# Fitting a minibinder to the mixed surface of a UPF0301 protein

A surface that mixes greasy side chains with exposed backbone poses a chemical problem: a binder has to cover the nonpolar parts while offering hydrogen bonds to the polar groups it takes out of water. The UPF0301 protein MED297_14077, from Reinekea, presents such a site to a 65-residue minibinder.

Target sequence, possibly one domain of the protein: MNLNHHFLIAMPQMGDPVFSGTLTYLVQHDEQGALGLIVNRPLNLNLEEVFESSELSGYSPRTGSKPVYHGGPVAQEQGFILHPPTEQTWISSLSNEQLVLTTSRDMLEAIAQDEGPERFLFCLGYSGWSPGQLEEELKENAWLTVEANEAIIFQDDEVGKYQHALSDLGIDLATLSGHGGLA

Starting binder: SKYRYRLEGISTEDAKKIAKEFMEKADKIDLDDNEEAQELRQEFFKKGIFPFFNMDGDMVIHELQ

Predicted starting complex, target first:
């Protein structure tokens, strides 16, 4: 099973408060684990704060006002930047051929100067799964899966990301919210 | 060693051995060379290890959990 470039849509029975109501993008998934980013949990801080803490200046107000996301519970002090492929290469990237996860300072510097990718998601932290863990969670119906839609990731409507992913499966949110058996 | 390594979130002896194997291979190549670096990162991701440069320029190595 390979769920690279898929969304995990948290089911209502997901009890873990980190992931309840989340839409998670899987960058990599194989028999040795998975790596993903929550794409619909903006933090109460903007890139301006990241630039300032990294001693970067000269960024535009538009760029400084972009949201920072909670990507997951692992390495929450570090930036993980999800973006489409670019002509330029970056020092530290993990690519699944559809999207790229970049972690190095050269990307942050480029974004500060309006020389980065036109679309990106800046996350603090990531979500990790050990061998077999995601597969077991899927067997327990903790997640729905759907092929990722890049437009959903980079849209501004954070609340709508979850609903749009469900709509790509043909699922109504009201059906998901737990009235199974009411017909 | 060629890079400043940080082992974080490594909890098992097997993962520690795999991380050391990564460091030995990484010391022999230029991790700024995108093709070789990507192949090495993918090889070790398949072994349950996620190596990446952080924003401070350290080569961080995580065990997937």
């Amino acid at each position: 099973m390979n769920l690279n470039h898929h969304f995990l849509i948290a089911m209502p029975q997901m009890g873990d408060p980190v992931f309840s109501g989340t839409l998670t993008y899987l960058v990599q998934h194989d028999e040795q684990g998975a790596l993903g980013l929550i794409v619909n949990r903006p933090l109460n801080l903007n890139l301006e704060e990241v630039f300032e803490s990294s001693e970067l200046s000269g960024y535009s107000p538009r760029t400084g006002s972009k949201p920072v996301y909670h990507g997951g519970p692992v390495a929450q002090e570090q930036g993980f930047i999800l973006h489409p492929p670019t002509e330029q290469t970056w020092i530290s990237s993990l690519s699944n051929e559809q999207l790229v996860l970049t972690t190095s300072r050269d990307m942050l510097e480029a974004i500060a100067q309006d020389e980065g990718p036109e679309r990106f998601l800046f996350c603090l932290g990531y979500s990790g799964w050990s061998p077999g863990q995601l597969e077991e969670e899927l067997k327990e119906n903790a997640w729905l899966t759907v092929e990722a839609n890049e437009a959903i990731i980079f849209q501004d409507d954070e609340v709508g990301k979850y609903q749009h992913a469900l709509s790509d499966l043909g699922i109504d949110l009201a059906t998901l919210s737990g009235h199974g058996g009411l017909a | 060693s060629k890079y400043r390594y940080r082992l974080e979130g490594i909890s098992t002896e097997d993962a520690k051995k795999i991380a050391k194997e990564f460091m030995e291979k990484a010391d022999k190549i230029d991790l700024d060379d995108n093709e070789e670096a990507q192949e090495l990162r993918q090889e070790f991701f398949k072994k349950g290890i996620f190596p990446f440069f952080n924003m401070d320029g350290d080569m961080v190595i995580h065990e997937l959990q």

All structures and binding outcomes here are computed predictions, not measurements.

In the starting model, the binder's second strand makes backbone hydrogen bonds to target S92 and T103. Binder F50 and F52 lie against target F80, while binder M55 reaches target I81 and L108. The binder's second helix runs past target T89, S92 and Q28. Each variant is compared with the parent, meaning the best design so far.

## R41Q and F53V

Is the R41Q/F53V variant worth synthesizing for tighter binding?

Prediction: Yes, likely worth it. It becomes the parent.

In the second helix, R41 rests on target S92, whereas Q41 only grazes that stretch. In the second strand, V53 keeps the phenylalanine's packing against target I91 and S92, along with its backbone hydrogen bonds. Binder N34, Q42 and N54 gain hydrogen bonds to target T89, Q28 and Q78, respectively. Valine's preference for strands may help, but neither substitution can be credited alone.

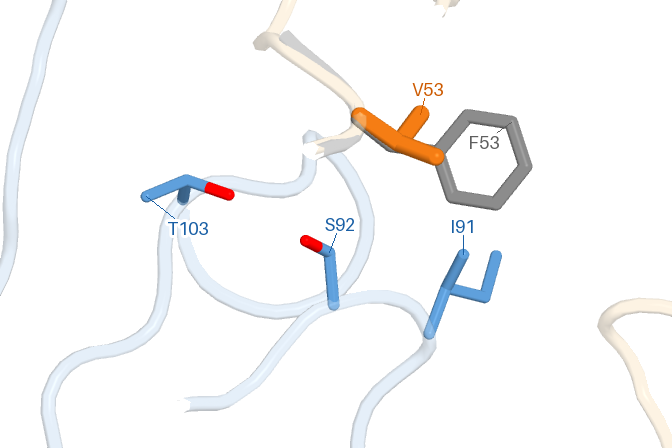
F53V beside target I91, S92 and T103, with the old side chain gray, the new one orange and target residues blue. Here and below, any dashes link polar atoms that lie close in one sampled model; a bond that most other predictions lack is treated as absent in the text.

## Q41W

Is binding lost with Q41W?

Prediction: No, it is preserved, and the parent keeps Q41.

Tryptophan turns a glancing contact into packing against target I91 and S92. Binder N34 and Q38 gain hydrogen bonds to the target backbone, but N34 loses its bond to target T89, and binder M55 loses a backbone bond to target T103. These changes may cancel.

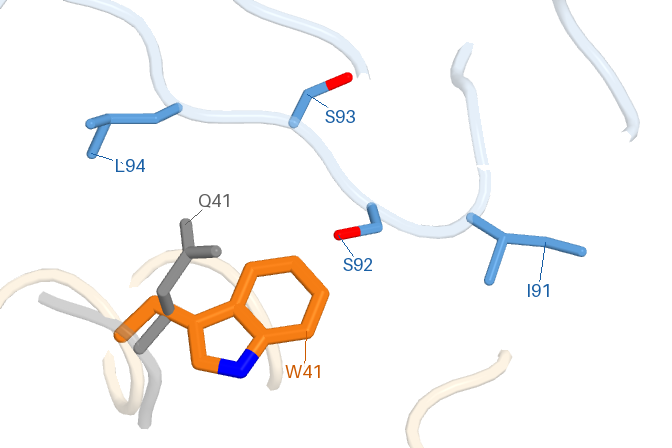
Q41W with target I91, S92, S93 and L94.

## N34Q and L64K

Do N34Q and L64K together favor binding or disfavor it?

Prediction: Neither, it seems. The parent stands.

In the second helix, Q34 retains the hydrogen bond to target T89, packs against W90 and I91, and bonds to the W90 backbone. Near the binder's C-terminus, K64 keeps leucine's contact with target G33 and adds a salt bridge to target D30. However, binder Q42 and N54 lose their bonds to target Q28 and Q78, possibly offsetting those gains.

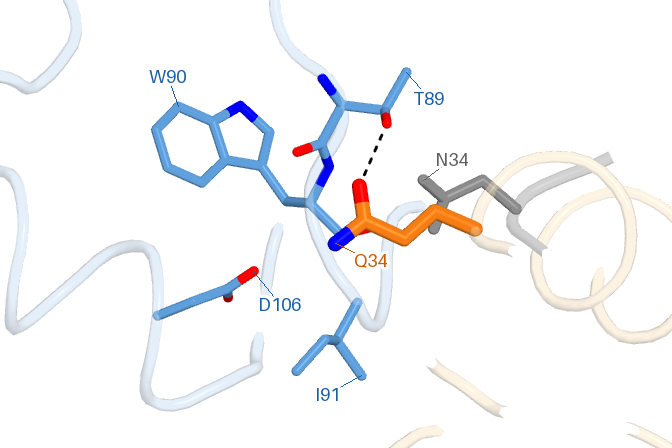
N34Q with target T89, W90, I91 and D106.

## Q42Y

Is Q42Y worth making if the goal is higher affinity?

Prediction: No, it probably binds worse. Q42 stays.

In this parent, Q42 hydrogen bonds from the second helix to target Q28. Tyrosine merely leans against that residue, which suggests that the ring's packing does not repay the lost amide bond.

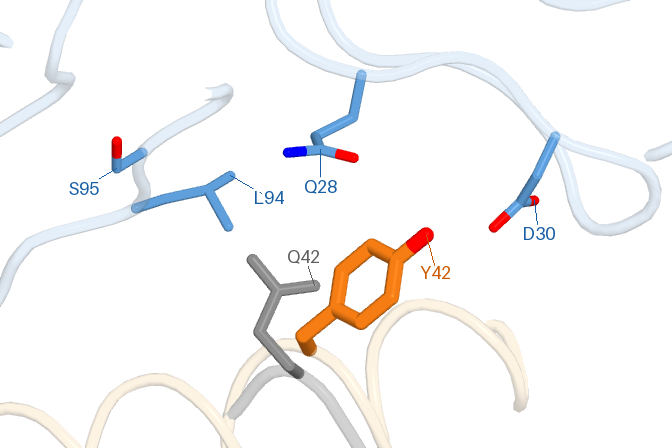
Q42Y with target Q28, D30, L94 and S95.

## Q38N

Does Q38N cost any binding?

Prediction: No, binding is gained, and N38 is carried forward.

Q38, also in the second helix, only brushes target S93. Asparagine, one methylene shorter, settles against S93 and hydrogen bonds to the backbone of target W90. The amide is the same, so the benefit probably comes from placing it better, with less flexibility to give up.

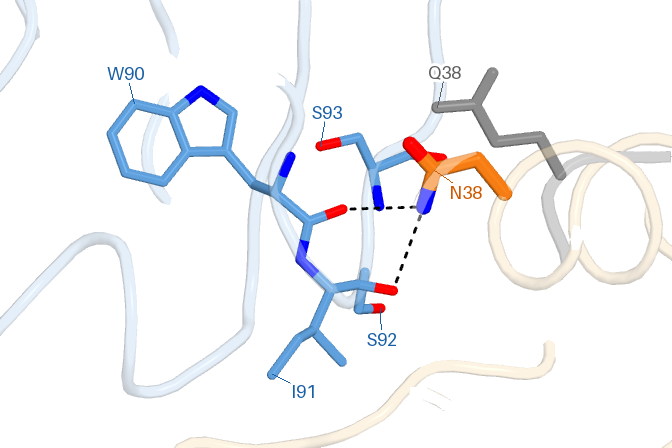
Q38N with target W90, I91, S92 and S93.

## V60Y

Does V60Y help binding or hinder it?

Prediction: It hinders binding severely, so valine remains.

On the third strand, V60 hardly reaches target Q78, while tyrosine both packs against it and forms a hydrogen bond. These added contacts do not explain the large decline, a reminder that a busier interface need not be a better one.

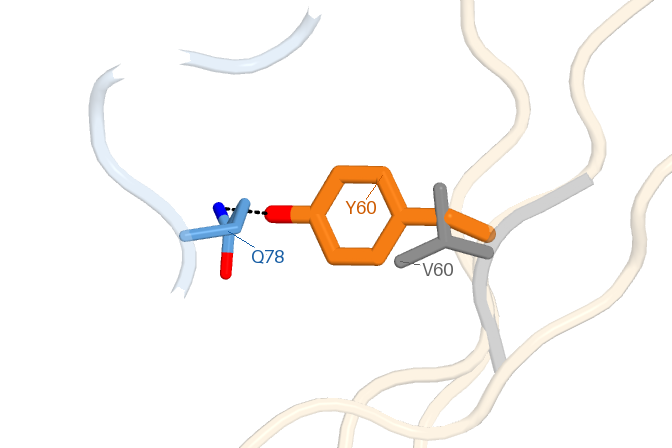
V60Y with target Q78.

## M55E

Is M55E a variant to synthesize for stronger binding?

Prediction: No, it is likely weaker. The parent keeps M55.

From the loop after the second strand, methionine nestles among target G79, I81, T103, R105, L108 and F122. Glutamate retains only R105 from that set and hydrogen bonds to target S54. Binder Q42 and N54 also lose hydrogen bonds. A carboxylate is costly to remove from water, so it probably cannot replace methionine in this largely nonpolar pocket.

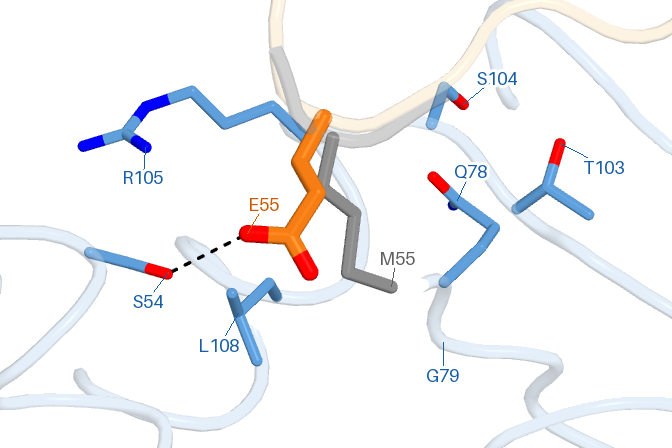
M55E with target S54, G79, T103, R105 and L108.

## E35Y

Is binding lost with E35Y?

Prediction: Yes, binding declines, and E35 is retained.

E35 sits in the second helix, just touching target T89, and tyrosine finds no consistent target partner. The contacts say little about the decline. One possibility is that an exposed helical position suits a soluble glutamate better than an aromatic ring.

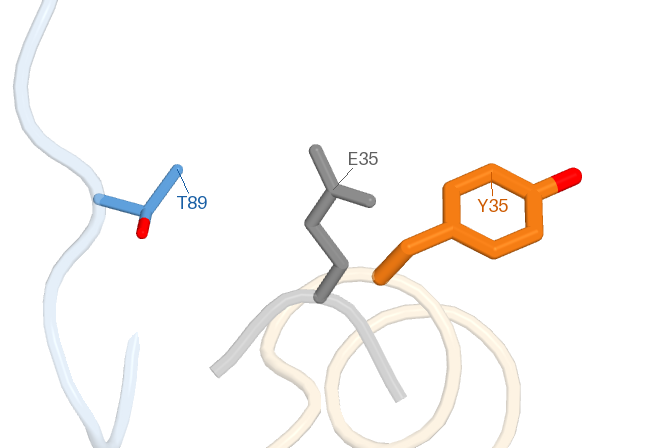
E35Y with target T89.

## F52Y and H62D

Does pairing F52Y with H62D favor binding or disfavor it?

Prediction: It strongly disfavors binding. Neither substitution is kept.

In the second strand, Y52 holds on to target F80 and T103 but loses phenylalanine's contact with Q78. In the third, D62 packs against and hydrogen bonds to target Y126, as histidine does. Changes elsewhere look benign, including relief of a like-charge approach between binder E8 and target E77, so the contacts leave the drop unexplained. Burying a new hydroxyl or carboxylate could be costly, but this pair cannot assign blame.

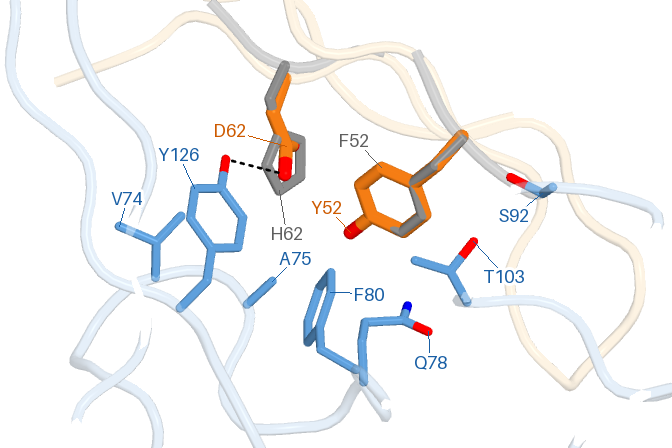
F52Y and H62D with target Q78, F80, T103 and Y126.

## Q65L

Would Q65L be worth making for a tighter complex?

Prediction: No, it probably binds far worse. Q65 stays.

The binder's terminal glutamine skims target G128, W129, S130 and Q133, while leucine skims only S130. Binder H62 also loses both its packing and its hydrogen bond with target Y126, and binder Q42 loses its bond to the target S95 backbone. The damage may therefore be mostly indirect.

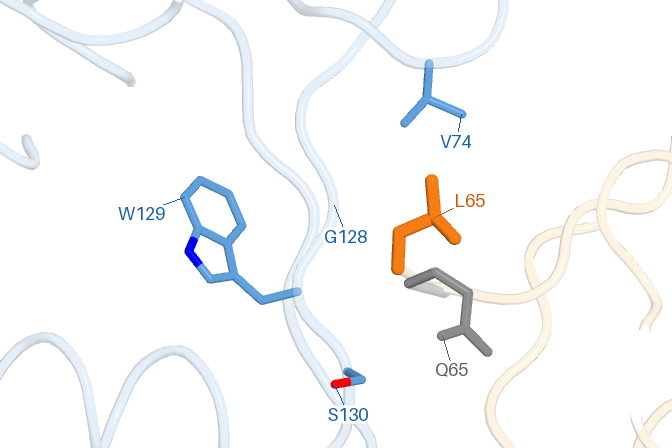
Q65L with target V74, G128, W129 and S130.

## A37L

Does binding suffer with A37L?

Prediction: No, it improves, and L37 joins the parent.

Alanine and leucine at this second-helix position both make only marginal contact with target I91, so direct contacts do not account for the gain. Leucine might steady the helix or help shield nearby hydrogen bonds from water.

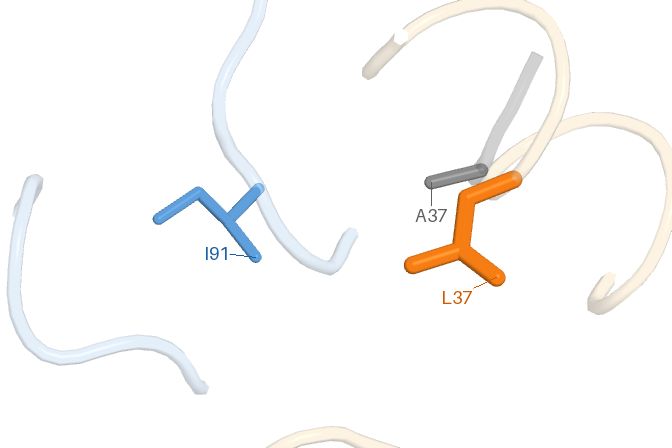
A37L with target I91.

## F45L

Does F45L strengthen binding or weaken it?

Prediction: Apparently neither, so F45 remains.

From the second helix, leucine covers the same target residues as phenylalanine: Q28, L35 and L94. Binder F50 gains contact with target L94 as well. Nonpolar bulk seems sufficient here, with or without a ring.

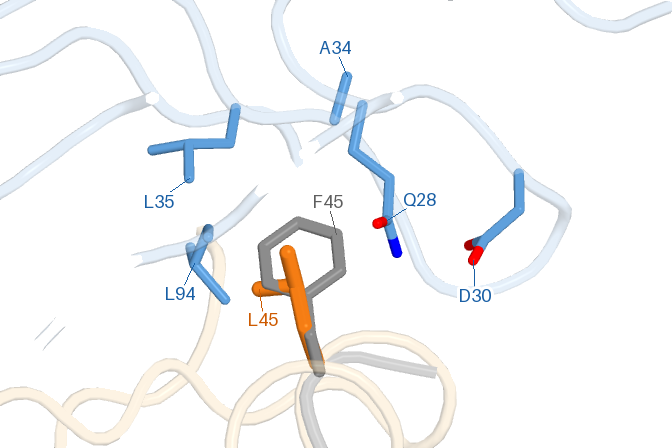
F45L with target Q28, D30, A34, L35 and L94.

## Q42Y alongside L37 and N38

Is Q42Y worth synthesizing for tighter binding now that the parent carries L37 and N38?

Prediction: Probably not; binding looks unchanged, and Q42 stays.

Here glutamine hydrogen bonds to the backbone of target S95, and tyrosine exchanges that bond for packing against target L94. In the earlier, unfavorable variant, the ring meets polar target Q28 instead. A nonpolar neighbor may compensate better, which would explain why one substitution fares differently in two parents.

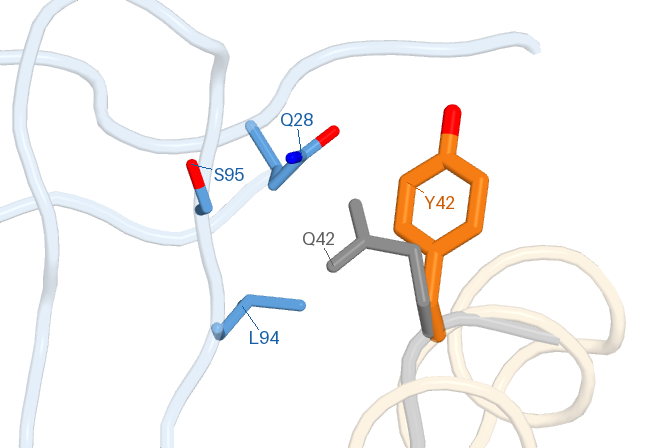
Q42Y with target Q28, L94 and S95.

## K47S

Is any binding given up with K47S?

Prediction: No, it holds steady. The parent keeps K47.

Lysine and serine both lie at the fringe of the interface, grazing target Q32 from the second helix. Neither the long chain nor its positive charge appears to contribute much.

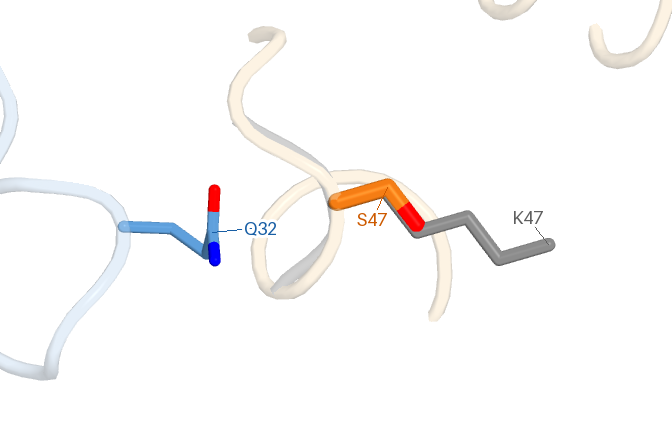
K47S with target Q32.

## Q42N

Does Q42N work for binding or against it?

Prediction: Neither, it seems, and the parent is unchanged.

Asparagine preserves glutamine's hydrogen bond to the target S95 backbone, adds one to the S93 backbone and rests against target L94. Such bonds replace bonds to water, which may be why they bring no clear benefit.

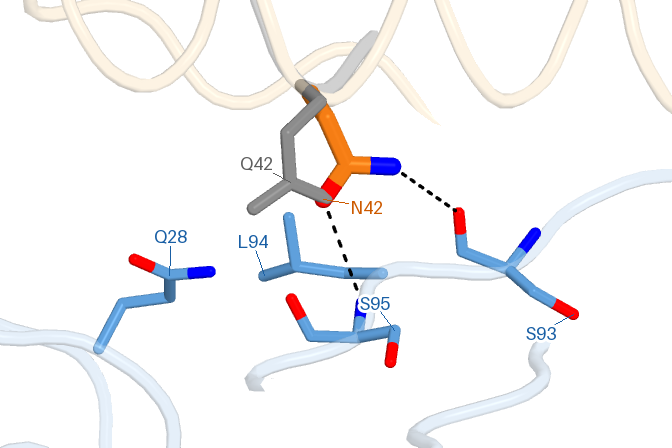
Q42N with target Q28, S93, L94 and S95.

## N34V

Does N34V merit synthesis as a tighter binder?

Prediction: Probably not; binding looks about the same. N34 stays.

Asparagine hydrogen bonds to target T89, including its backbone, and lies against W90 and I91. Valine gives up the bonds but packs along the same stretch. Binder N38 trades a backbone partner, target I91 for S93, and binder Q41 loses its packing on target S92. Nonpolar contact seems able to stand in for the amide's bonds.

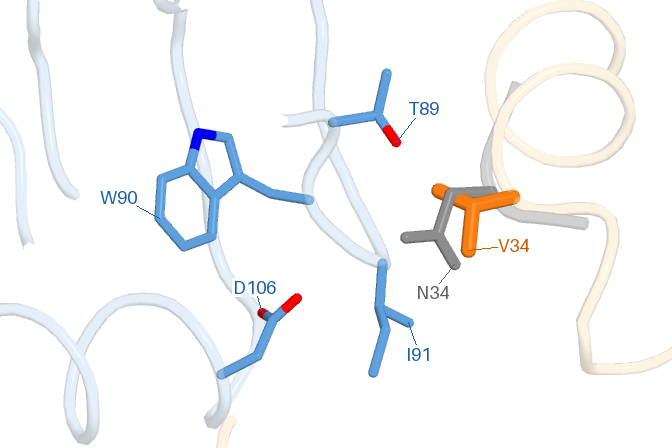
N34V with target T89, W90, I91 and D106.

## F52I

Is binding lost with F52I?

Prediction: No, it is maintained, though the parent retains F52.

Isoleucine, a nonpolar residue well suited to strands, keeps the contacts with target F80 and T103 and drops the one with Q78. That contact thus appears dispensable, making its loss an unlikely sole cause of the F52Y/H62D decline.

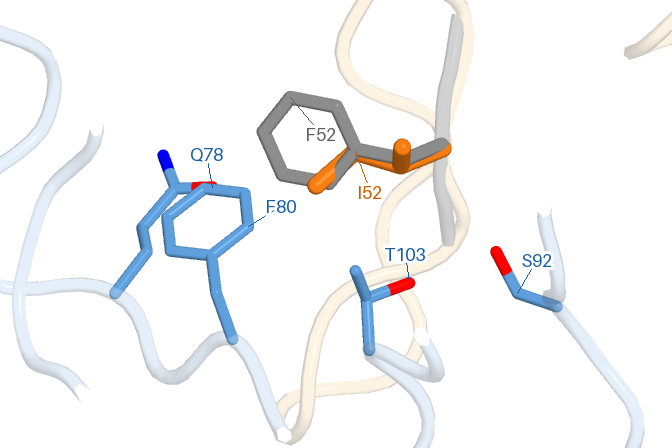
F52I with target Q78, F80, S92 and T103.

## L64K alone

Does L64K by itself favor binding or disfavor it?

Prediction: Neither, apparently. L64 remains.

Leucine in the terminal loop rests on target G33. Lysine keeps that contact, reaches target Q32 and again forms a salt bridge with target D30. Surface ion pairs compete with water and often yield little, which fits both variants carrying K64.

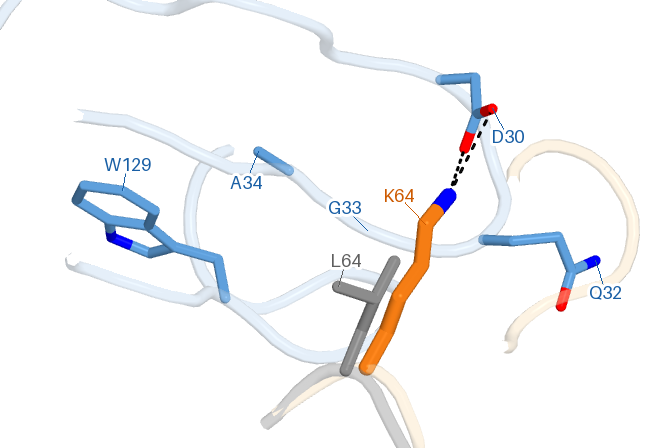
L64K with target D30, Q32, G33, A34 and W129.

## The resulting design

The best design carries A37L, Q38N, R41Q and F53V. It is predicted to bind far better than the start, and its interface is modeled with confidence.

Final binder: SKYRYRLEGISTEDAKKIAKEFMEKADKIDLDDNEELNELQQEFFKKGIFPFVNMDGDMVIHELQ

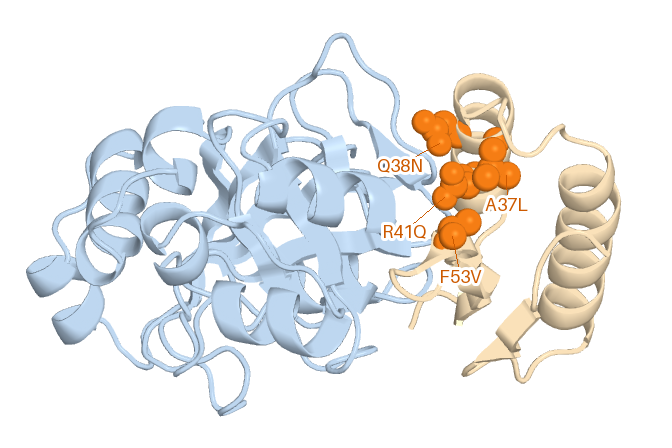
The final complex, with the target pale blue, the binder pale orange and the side chains changed by A37L, Q38N, R41Q and F53V as orange spheres.

## What this target wants from a binder

The predictions favor a nonpolar center. Binder F45, F50 and F52 cover the patch around target L35, F80 and L94, with leucine tolerated at binder position 45 and isoleucine at 52. Binder V53 holds backbone bonds to target S92 and T103, and binder M55 occupies the pocket lined by target I81, L108 and F122.

Around that center, they favor well-placed neutral polar groups: binder N38 against the target W90 and I91 backbone, Q41 at target S92, Q42 at target S95, and H62 at target Y126. Binder position 37 does better with leucine than alanine, while 34, 41, 47 and 64 accept quite different side chains.

The models argue against glutamate at binder position 55, tyrosine at 35 or 60, leucine at 65, and the F52Y/H62D pair. Tyrosine at 42 is neutral at best. Overall, they favor keeping the center nonpolar and fitting amides to the target's exposed backbone over adding large rings at the rim.